The site on S-ribosylhomocysteine lyase posed a problem of mixed chemistry. Its largely helical surface set arginines and aspartates among alanine, leucine and threonine side chains. A binder on such a surface has to cover nonpolar groups while leaving the neighboring charges either paired or in water.

Target sequence: MANVESFDLDHTKVQAPYVRLAGVKTTPRGDQISKYDLRLLQPNRGAIEPAALHTLEHLLAGYLRDHLQNVVDVSPMGCRTGLYLAVIGEPDEEGVLQAFEAALRDTATHDRPIPGVSELECGNYRDHDLQAARQYARDALTQGLKVQKTILLQR

Starting minibinder, 66 residues: GEREKILKDVEDFIKNAKNPDLKTKMQNIYDEYMELVKKGASPKTIEKEFKFLRLMYDFFKKKDAQ

Structure prediction before any mutation:
């Protein structure tokens, strides 16, 4: 089995909420794709409920694109403590931190219907919780976000 | 004390804000906070919501001044 970057992070030594550069890939033509760990909850200290995480994905999909160019994807983590962000471009942890803060402010004050909540637009359109999603964004903002450097698990 | 002063400053901002979107968002946050106080939510819940209100007021005040 190939190495997975996330398995090499020491999850006990990070402090959520944060932005962490999780990896960089360079294409054959020299373009870079940078992947970020957008962590909301301290690892192993709980998880975001599926409905809230699904709503966070929908909101952050839009709001991160409002504050960043060349977003490839915003996807929830299987452990439900955060999301991954992939962007075409060189690493810019501080720029992504500012964009994530801005998108979290947008999420925390979202007062319209959840975008993309229909049988046509969403694979599980009933599984959403706007109030909870807003609260997770508010909690992250009041705790304060930072850039987290990768701390490798010592085996 | 400091909380009452900040709440007054927030009320003044809501009254005088030039950006209607920021005005509406700040009003909604203020109303949510006051509803928690009215309902007798736990002191911990009220303190957490007040921190959010203060954080958003500081941000909106700067943004409306631009």
């Amino acid at each position: 089995m190939a190495n997975v970057e996330s398995f090499d992070l020491d999850h006990t030594k990070v402090q959520a909420p944060y932005v962490r550069l999780a990896g960089v890939k360079t294409t054959p033509r020299g373009d870079q794709i940078s992947k970020y760990d957008l962590r909301l909850l301290q690892p192993n200290r709980g998880a975001i409920e599926p409905a809230a995480l699904h709503t966070l994905e929908h909101l952050l999909a839009g709001y991160l694109r409002d504050h960043l160019q060349n977003v490839v994807d915003v996807s929830p983590m299987g452990c439900r403590t955060g999301l991954y962000l992939a962007v075409i471009g060189e690493p810019d942890e501080e720029g992504v931190l500012q964009a994530f803060e801005a998108a979290l402010r947008d999420t925390a004050t979202h007062d319209r219907p959840i975008p993309g909540v229909s049988e046509l637009e969403c694979g599980n359109y009933r599984d959403h919780d706007l109030q909870a999603a807003r609260q997770y964004a508010r909690d992250a903002l009041t705790q304060g976000l930072k850039v987290q450097k990768t701390i490798l698990l010592q085996r | 004390g400091e909380r009452e002063k900040i709440l007054k400053d927030v009320e003044d901002f809501i009254k005088n804000a030039k950006n209607p979107d920021l005005k509406t968002k700040m009003q909604n946050i203020y109303d949510e906070y006051m509803e928690l106080v009215k309902k007798g939510a736990s002191p911990k819940t009220i303190e957490k919501e007040f921190k959010f209100l203060r954080l958003m007021y500081d941000f909106f005040k700067k943004k409306d001044a631009q």

Every structure and every effect on binding described here was predicted by computation, not measured.

In the starting model, binder helix 3 supplied most of the interface. Its F52 lay against target A108, R138 and T142, with K51 against T142, L55 against L141, and M56 and F59 against R105. Binder K48 and E49 formed salt bridges with target D139 and R138, respectively. From helix 2, K25 rested on target T109, and E32 paired with target R134 and R138. Each candidate was made from, and compared with, the best design so far, called the incumbent.

## Candidate 1

The predicted binding call for K25→N/L55→R was a large loss. Binder K25 had touched target T109 and L55 had covered target L141, but the candidate could not be placed reliably. A charge facing leucine, or a shorter reach toward threonine, might each have been responsible.

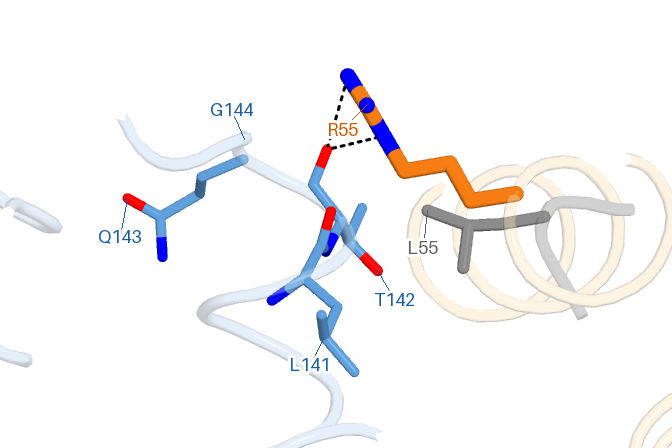
Binder L55→R is shown with the old side chain in gray, the new one in orange, and target L141, T142, Q143 and G144 in blue. Only one of the repeated predictions is pictured each time, with dashes for its possible hydrogen bonds; only those that persist from model to model count as bonds in the text.

## Candidate 2

When given L22→A/K51→A, the binder was predicted to bind the target better. Position 22, in helix 2, had no persistent target contact before or after, while A51 kept the lysine's contact with target T142. A methyl group apparently sufficed there, although the gain could not be assigned to either substitution. Both were carried forward in the new incumbent.

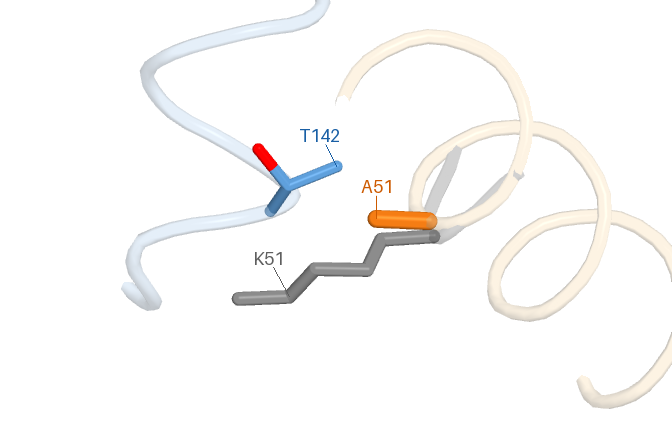
Binder K51→A is shown beside target T142.

## Candidate 3

By prediction, F52→N left the binder holding the target far less tightly. The ring had spanned target A108, R138 and T142, and no dependable arrangement emerged without it. A small polar amide was probably a poor cover for their methyl and methylene groups.

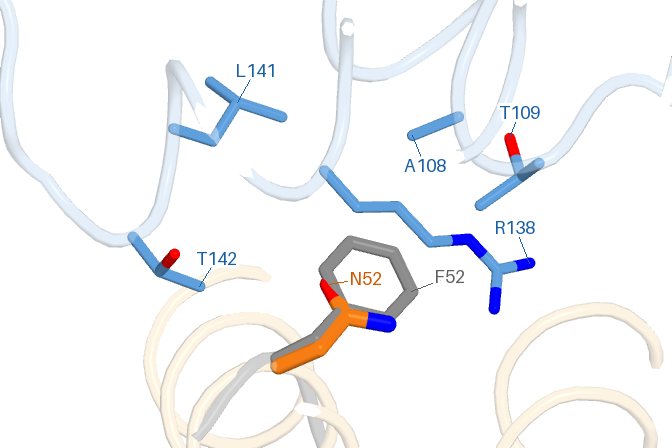
Binder F52→N is overlaid on the incumbent's pose, near target A108, R138 and T142.

## Candidate 4

Following E49→Q, the modelled complex was more stable. The salt bridge from this helix 3 position to target R138 became a hydrogen bond. Because binder E32 already paired with R138, a neutral partner may have suited the arginine better than a second carboxylate, which is costlier to remove from water. This candidate became the incumbent.

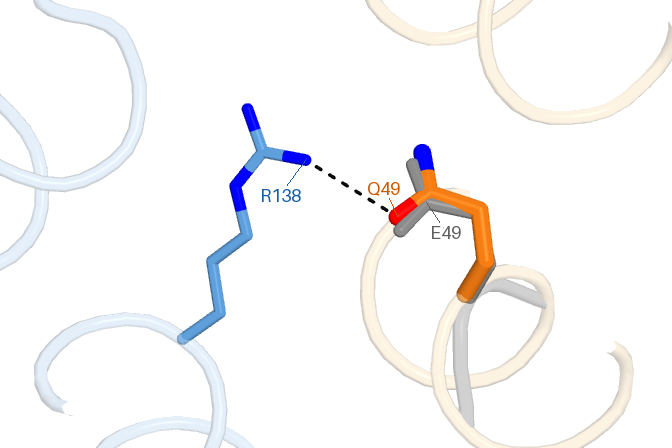
Binder E49→Q is shown beside target R138.

## Candidate 5

Given F52→Q, the expected binding was greatly diminished. The packing against target A108, R138 and T142 gave way to an uncertain placement. Glutamine is longer than asparagine but also failed, suggesting that added reach could not replace a broad nonpolar face.

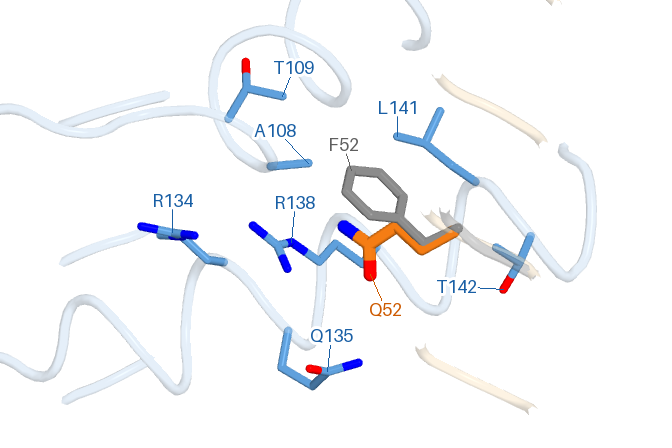
Binder F52→Q is overlaid on the incumbent's pose, with target A108, R138 and T142 among its neighbors.

## Candidate 6

The computed call for Q49→H/F52→I/F59→M was a large loss of binding. The substitutions altered the hydrogen-bond partner of target R138, the ring over A108, R138 and T142, and the ring on R105. No reliable complex resulted. Nonpolar character was kept at 52 and 59, so shape may have mattered, but H49 confounded that reading.

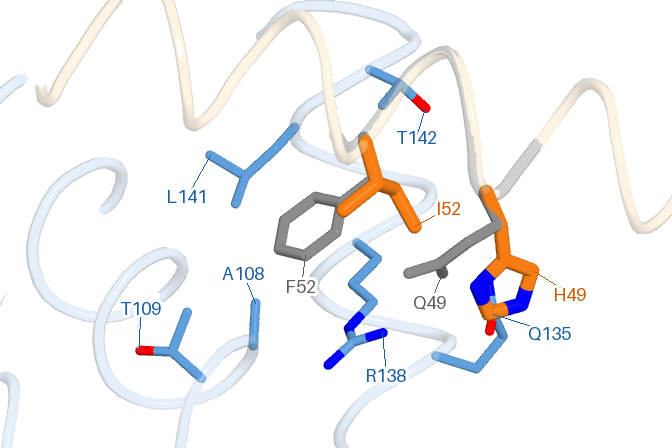
Binder F52→I and Q49→H are overlaid on the incumbent's pose, near target A108, Q135, R138 and T142.

## Candidate 7

With A51→K/F59→T, the binder was expected to bind much worse. A51 had met target T142 and F59 had met target R105, whereas the candidate had no well-defined position. Lysine at 51 had been compatible with the starting interface, which cast suspicion on the lost ring without isolating its effect.

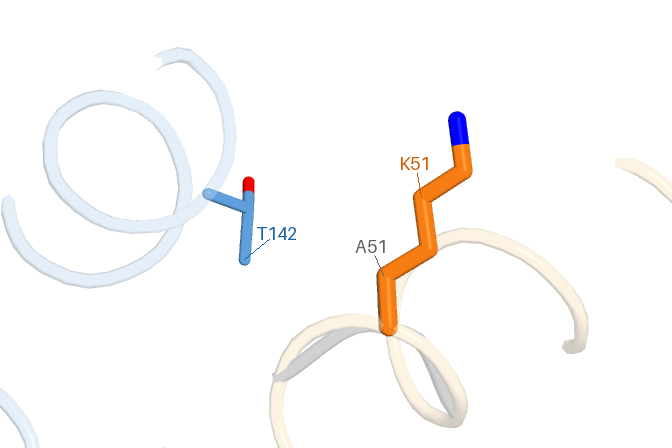
Binder A51→K is overlaid on the incumbent's pose beside target T142.

## Candidate 8

In the model, K25→S/M56→D/F59→L left the binder far more weakly attached. The side chain on target T109 and both side chains on target R105 were replaced, and the binding geometry became uncertain. Aspartate can pair with arginine, but that possibility did not rescue this combination.

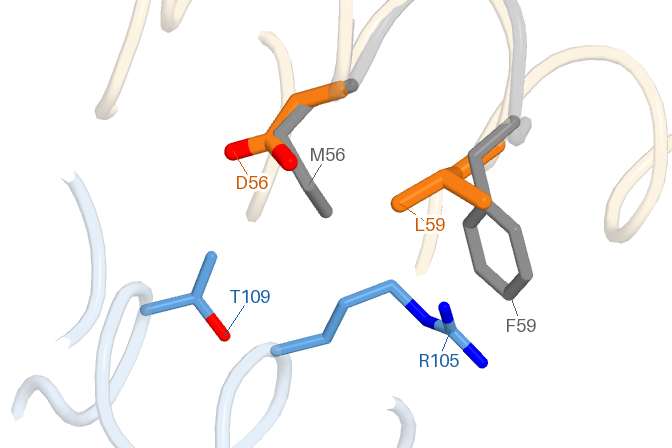
Binder F59→L and M56→D are overlaid on the incumbent's pose near target R105 and T109.

## Candidate 9

Following K25→F, the predicted complex was much less stable. Lysine had rested on target T109, and phenylalanine yielded no trustworthy placement. With target D106 and D111 nearby, a flexible, positive side chain plausibly fitted better than a rigid, nonpolar ring.

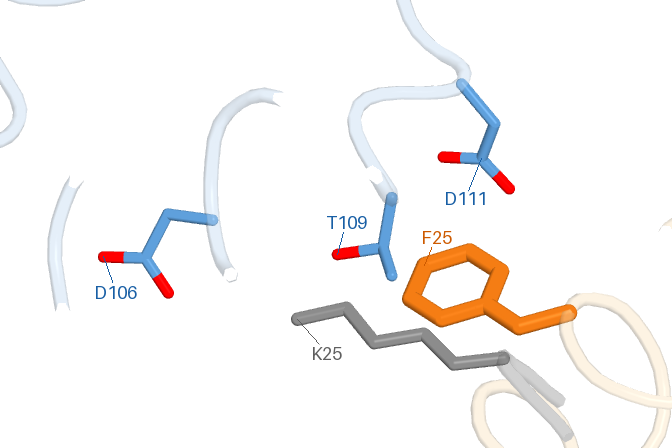
Binder K25→F is shown with target D106, T109 and D111.

## Candidate 10

Given E32→S/L55→F, the model expected sharply diminished binding. Serine lost the salt bridges to target R134 and R138, while F55 touched target L141 and T142 as the incumbent's leucine had. A hydrogen bond in the incumbent from binder N28 to target D111 also disappeared. The lost polar contacts offered an explanation, though the added bulk at 55 could have contributed.

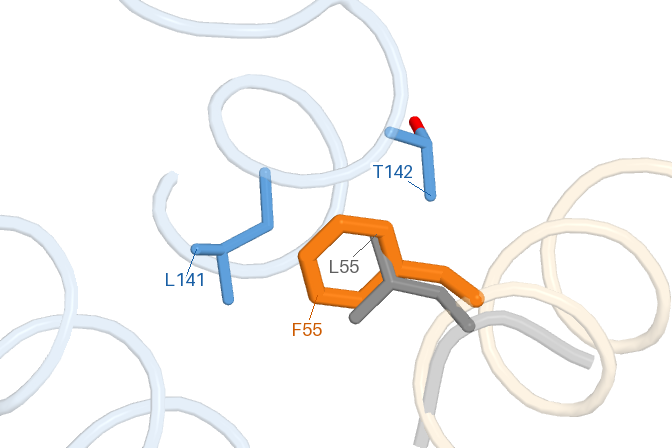
Binder L55→F is shown with target L141 and T142.

## Candidate 11

The predicted call for Q49→F/F59→G was a large loss. F49 only grazed target R138, where glutamine had made a hydrogen bond, and G59 made no lasting contact in place of the ring on target R105. Binder L55 also drew away from target T142. Poorer engagement of both arginines may have been the cost.

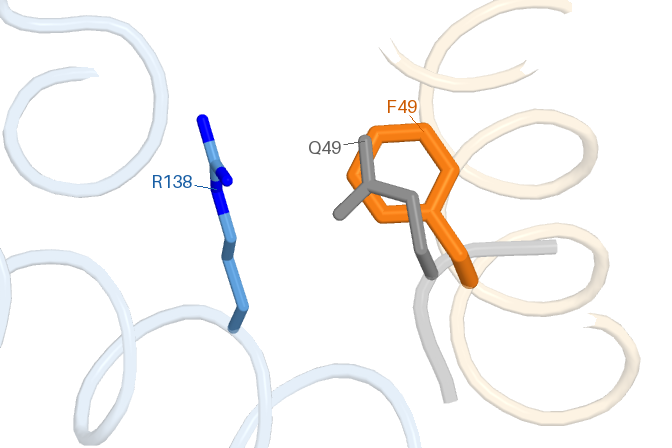
Binder Q49→F is shown beside target R138.

## Candidate 12

When given D31→N/A41→S/D58→F, the binder was predicted to bind better. These positions, in helix 2, a loop and helix 3 respectively, had no persistent target contact before or after, so the contacts did not explain the gain. All three substitutions passed into the new incumbent.

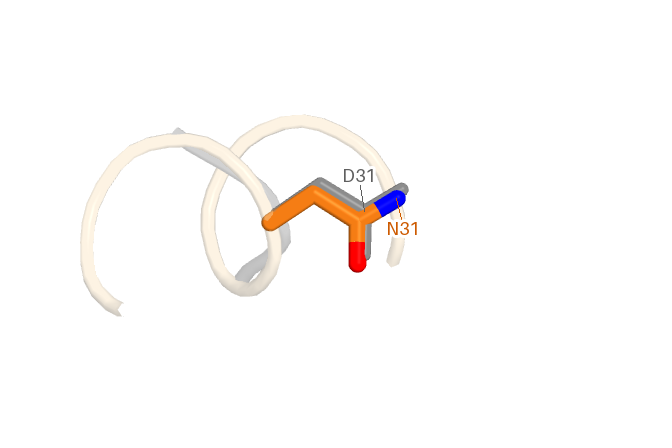
Binder D31→N is shown, with no target residue near enough to be drawn.

## Candidate 13

By prediction, E32→L/M56→Y/F59→G left binding far looser. The candidate removed the charge that paired with target R134 and R138, changed both residues lying on target R105, and could not be positioned with confidence. Any of these disruptions might have contributed.

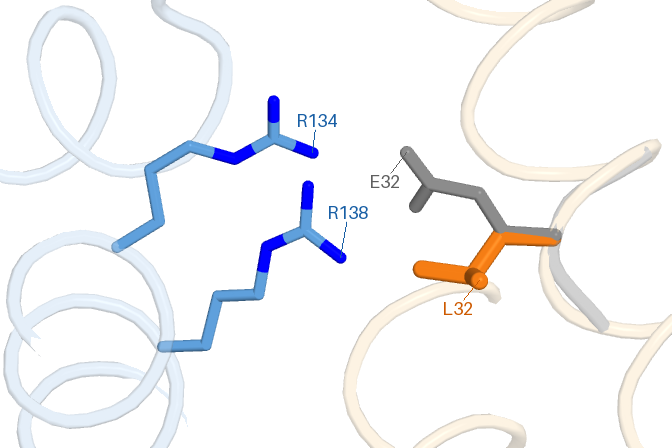
Binder E32→L is overlaid on the incumbent's pose near target R134 and R138.

## Candidate 14

Following F52→Y, the computed complex was much less stable. Tyrosine still lay against target A108, R138 and T142, but binder Q49 lost its hydrogen bond to R138. The added hydroxyl may have been hard to accommodate, consistent with the poor showing of the polar amides at this position.

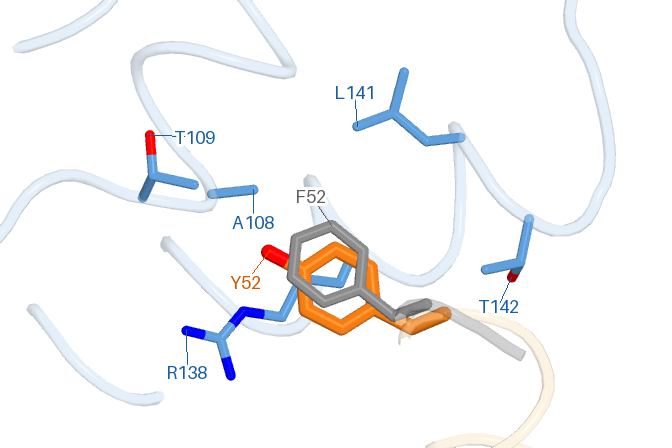
Binder F52→Y is shown with target A108, T109, R138, L141 and T142.

## Candidate 15

Given S41→A/F59→S, the expected binding fell steeply. Loop position 41 reverted to alanine and remained without stable target contact, while S59 exchanged packing on target R105 for a hydrogen bond. This suggested that covering the arginine was worth more than the new bond, although the reversion was not tested alone.

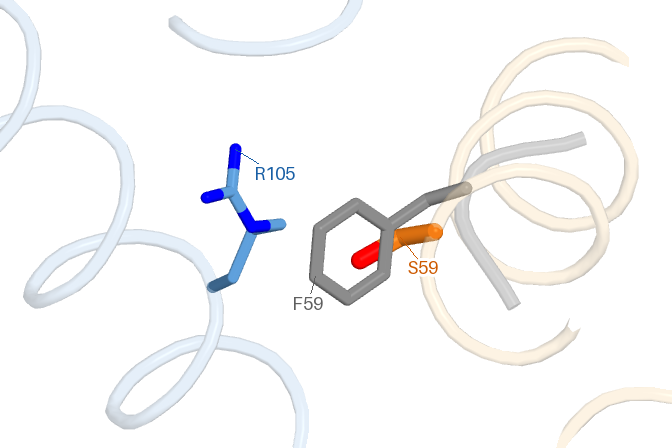
Binder F59→S is shown beside target R105.

## Candidate 16

The modelled binding call for E32→A/K48→A was a large loss. E32 had paired with target R134 and R138, and K48 with target D139. The candidate had no reliable orientation, suggesting that these complementary charges helped to align the helices, though their separate shares were unresolved.

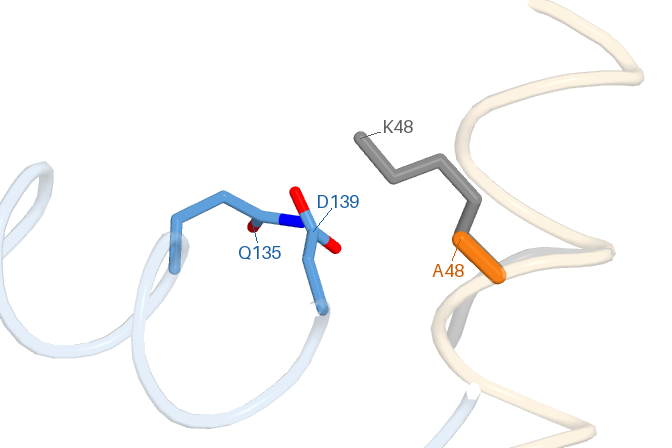
Binder K48→A is overlaid on the incumbent's pose near target Q135 and D139.

## Candidate 17

With E11→K, the binder was expected to bind about as well as before. Neither residue at this helix 1 position kept contact with the target, which probably explained the tolerance of a charge reversal. The substitution was not retained.

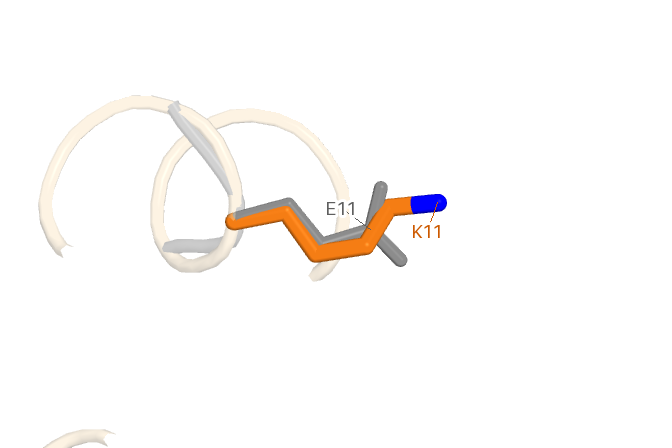
Binder E11→K is shown, with no target residue within drawing distance.

## Candidate 18

In the model, K48→G/A51→I/F59→H left the binder holding far less tightly. G48 lost the salt bridge to target D139 and merely brushed T142. I51 still touched target T142, and H59 both lay against and hydrogen-bonded to target R105.

Elsewhere, binder N28 and Q49 lost their hydrogen bonds to target D111 and R138, F52 left target T142, and binder D21 approached the like-charged target D111. The spread of these changes suggested a shifted interface for which the new hydrogen bond did not compensate.

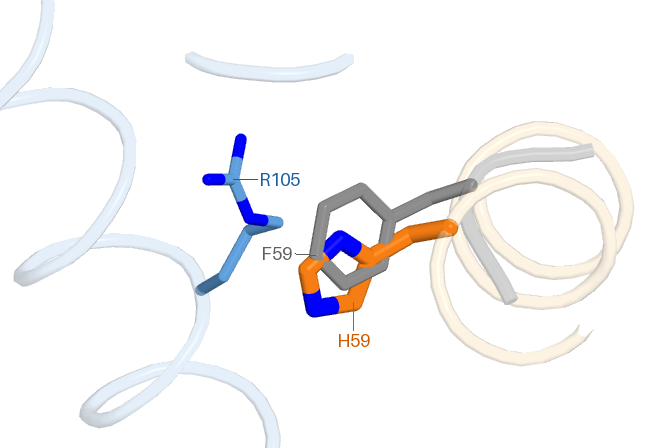
Binder F59→H is shown beside target R105.

## Candidate 19

Following Q27→R, the predicted complex was about equally stable. This helix 2 position made no lasting target contact with either side chain, so the added charge apparently found no partner on the target. The incumbent was kept.

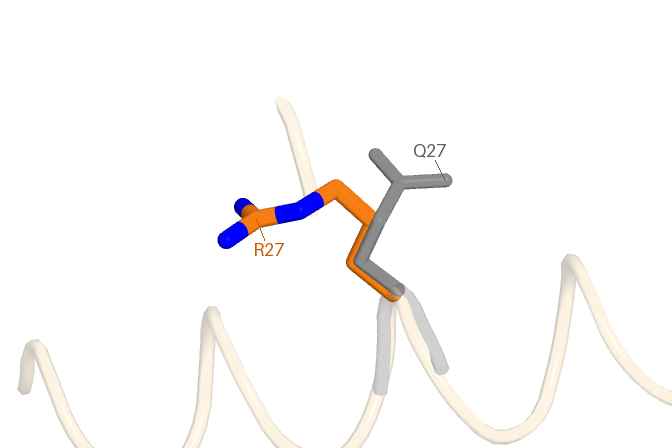
Binder Q27→R is shown, with no target residue close enough to appear.

## The resulting design

Candidate 12 was the best design overall, carrying L22→A/D31→N/A41→S/E49→Q/K51→A/D58→F. It was predicted to bind far better than the starting design, and its interface was modelled with confidence.

Final sequence: GEREKILKDVEDFIKNAKNPDAKTKMQNIYNEYMELVKKGSSPKTIEKQFAFLRLMYFFFKKKDAQ

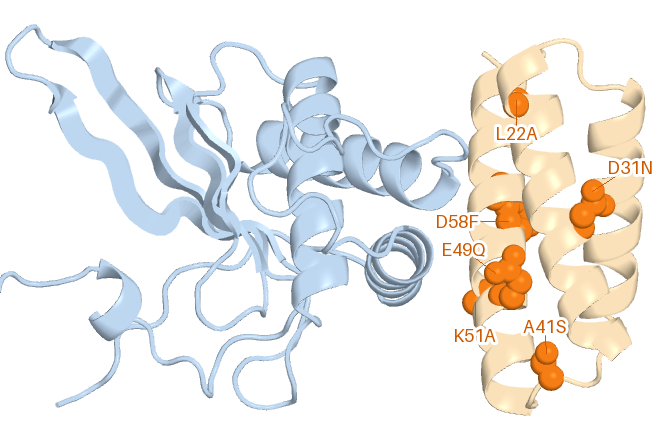
The final complex is shown with the target in pale blue, the binder in pale orange, and side chains that differ from the start as orange spheres.

## What the target wanted from a binder

The predictions favored phenylalanine at binder position 52, against target A108, R138 and T142, over asparagine, glutamine and even tyrosine. Single substitutions also favored neutral glutamine over glutamate at 49, beside target R138, and lysine over phenylalanine at 25, on target T109.

The other preferences rested on combined substitutions and were less certain. The favored binder placed an acid at 32 against target R134 and R138, and a base at 48 against target D139. It used a small alanine at 51 on target T142, leucine at 55 on target L141, and methionine and phenylalanine at 56 and 59 along target R105. Binder N28 donated or accepted a hydrogen bond at target D111 but was never varied.

Overall, the predictions favored nonpolar packing flanked by matched charges and hydrogen bonds. They argued against adding polarity at 52 or a phenyl ring at 25, and against combinations that removed the salt bridges at 32 and 48 or replaced F59, even when a new hydrogen bond formed in exchange.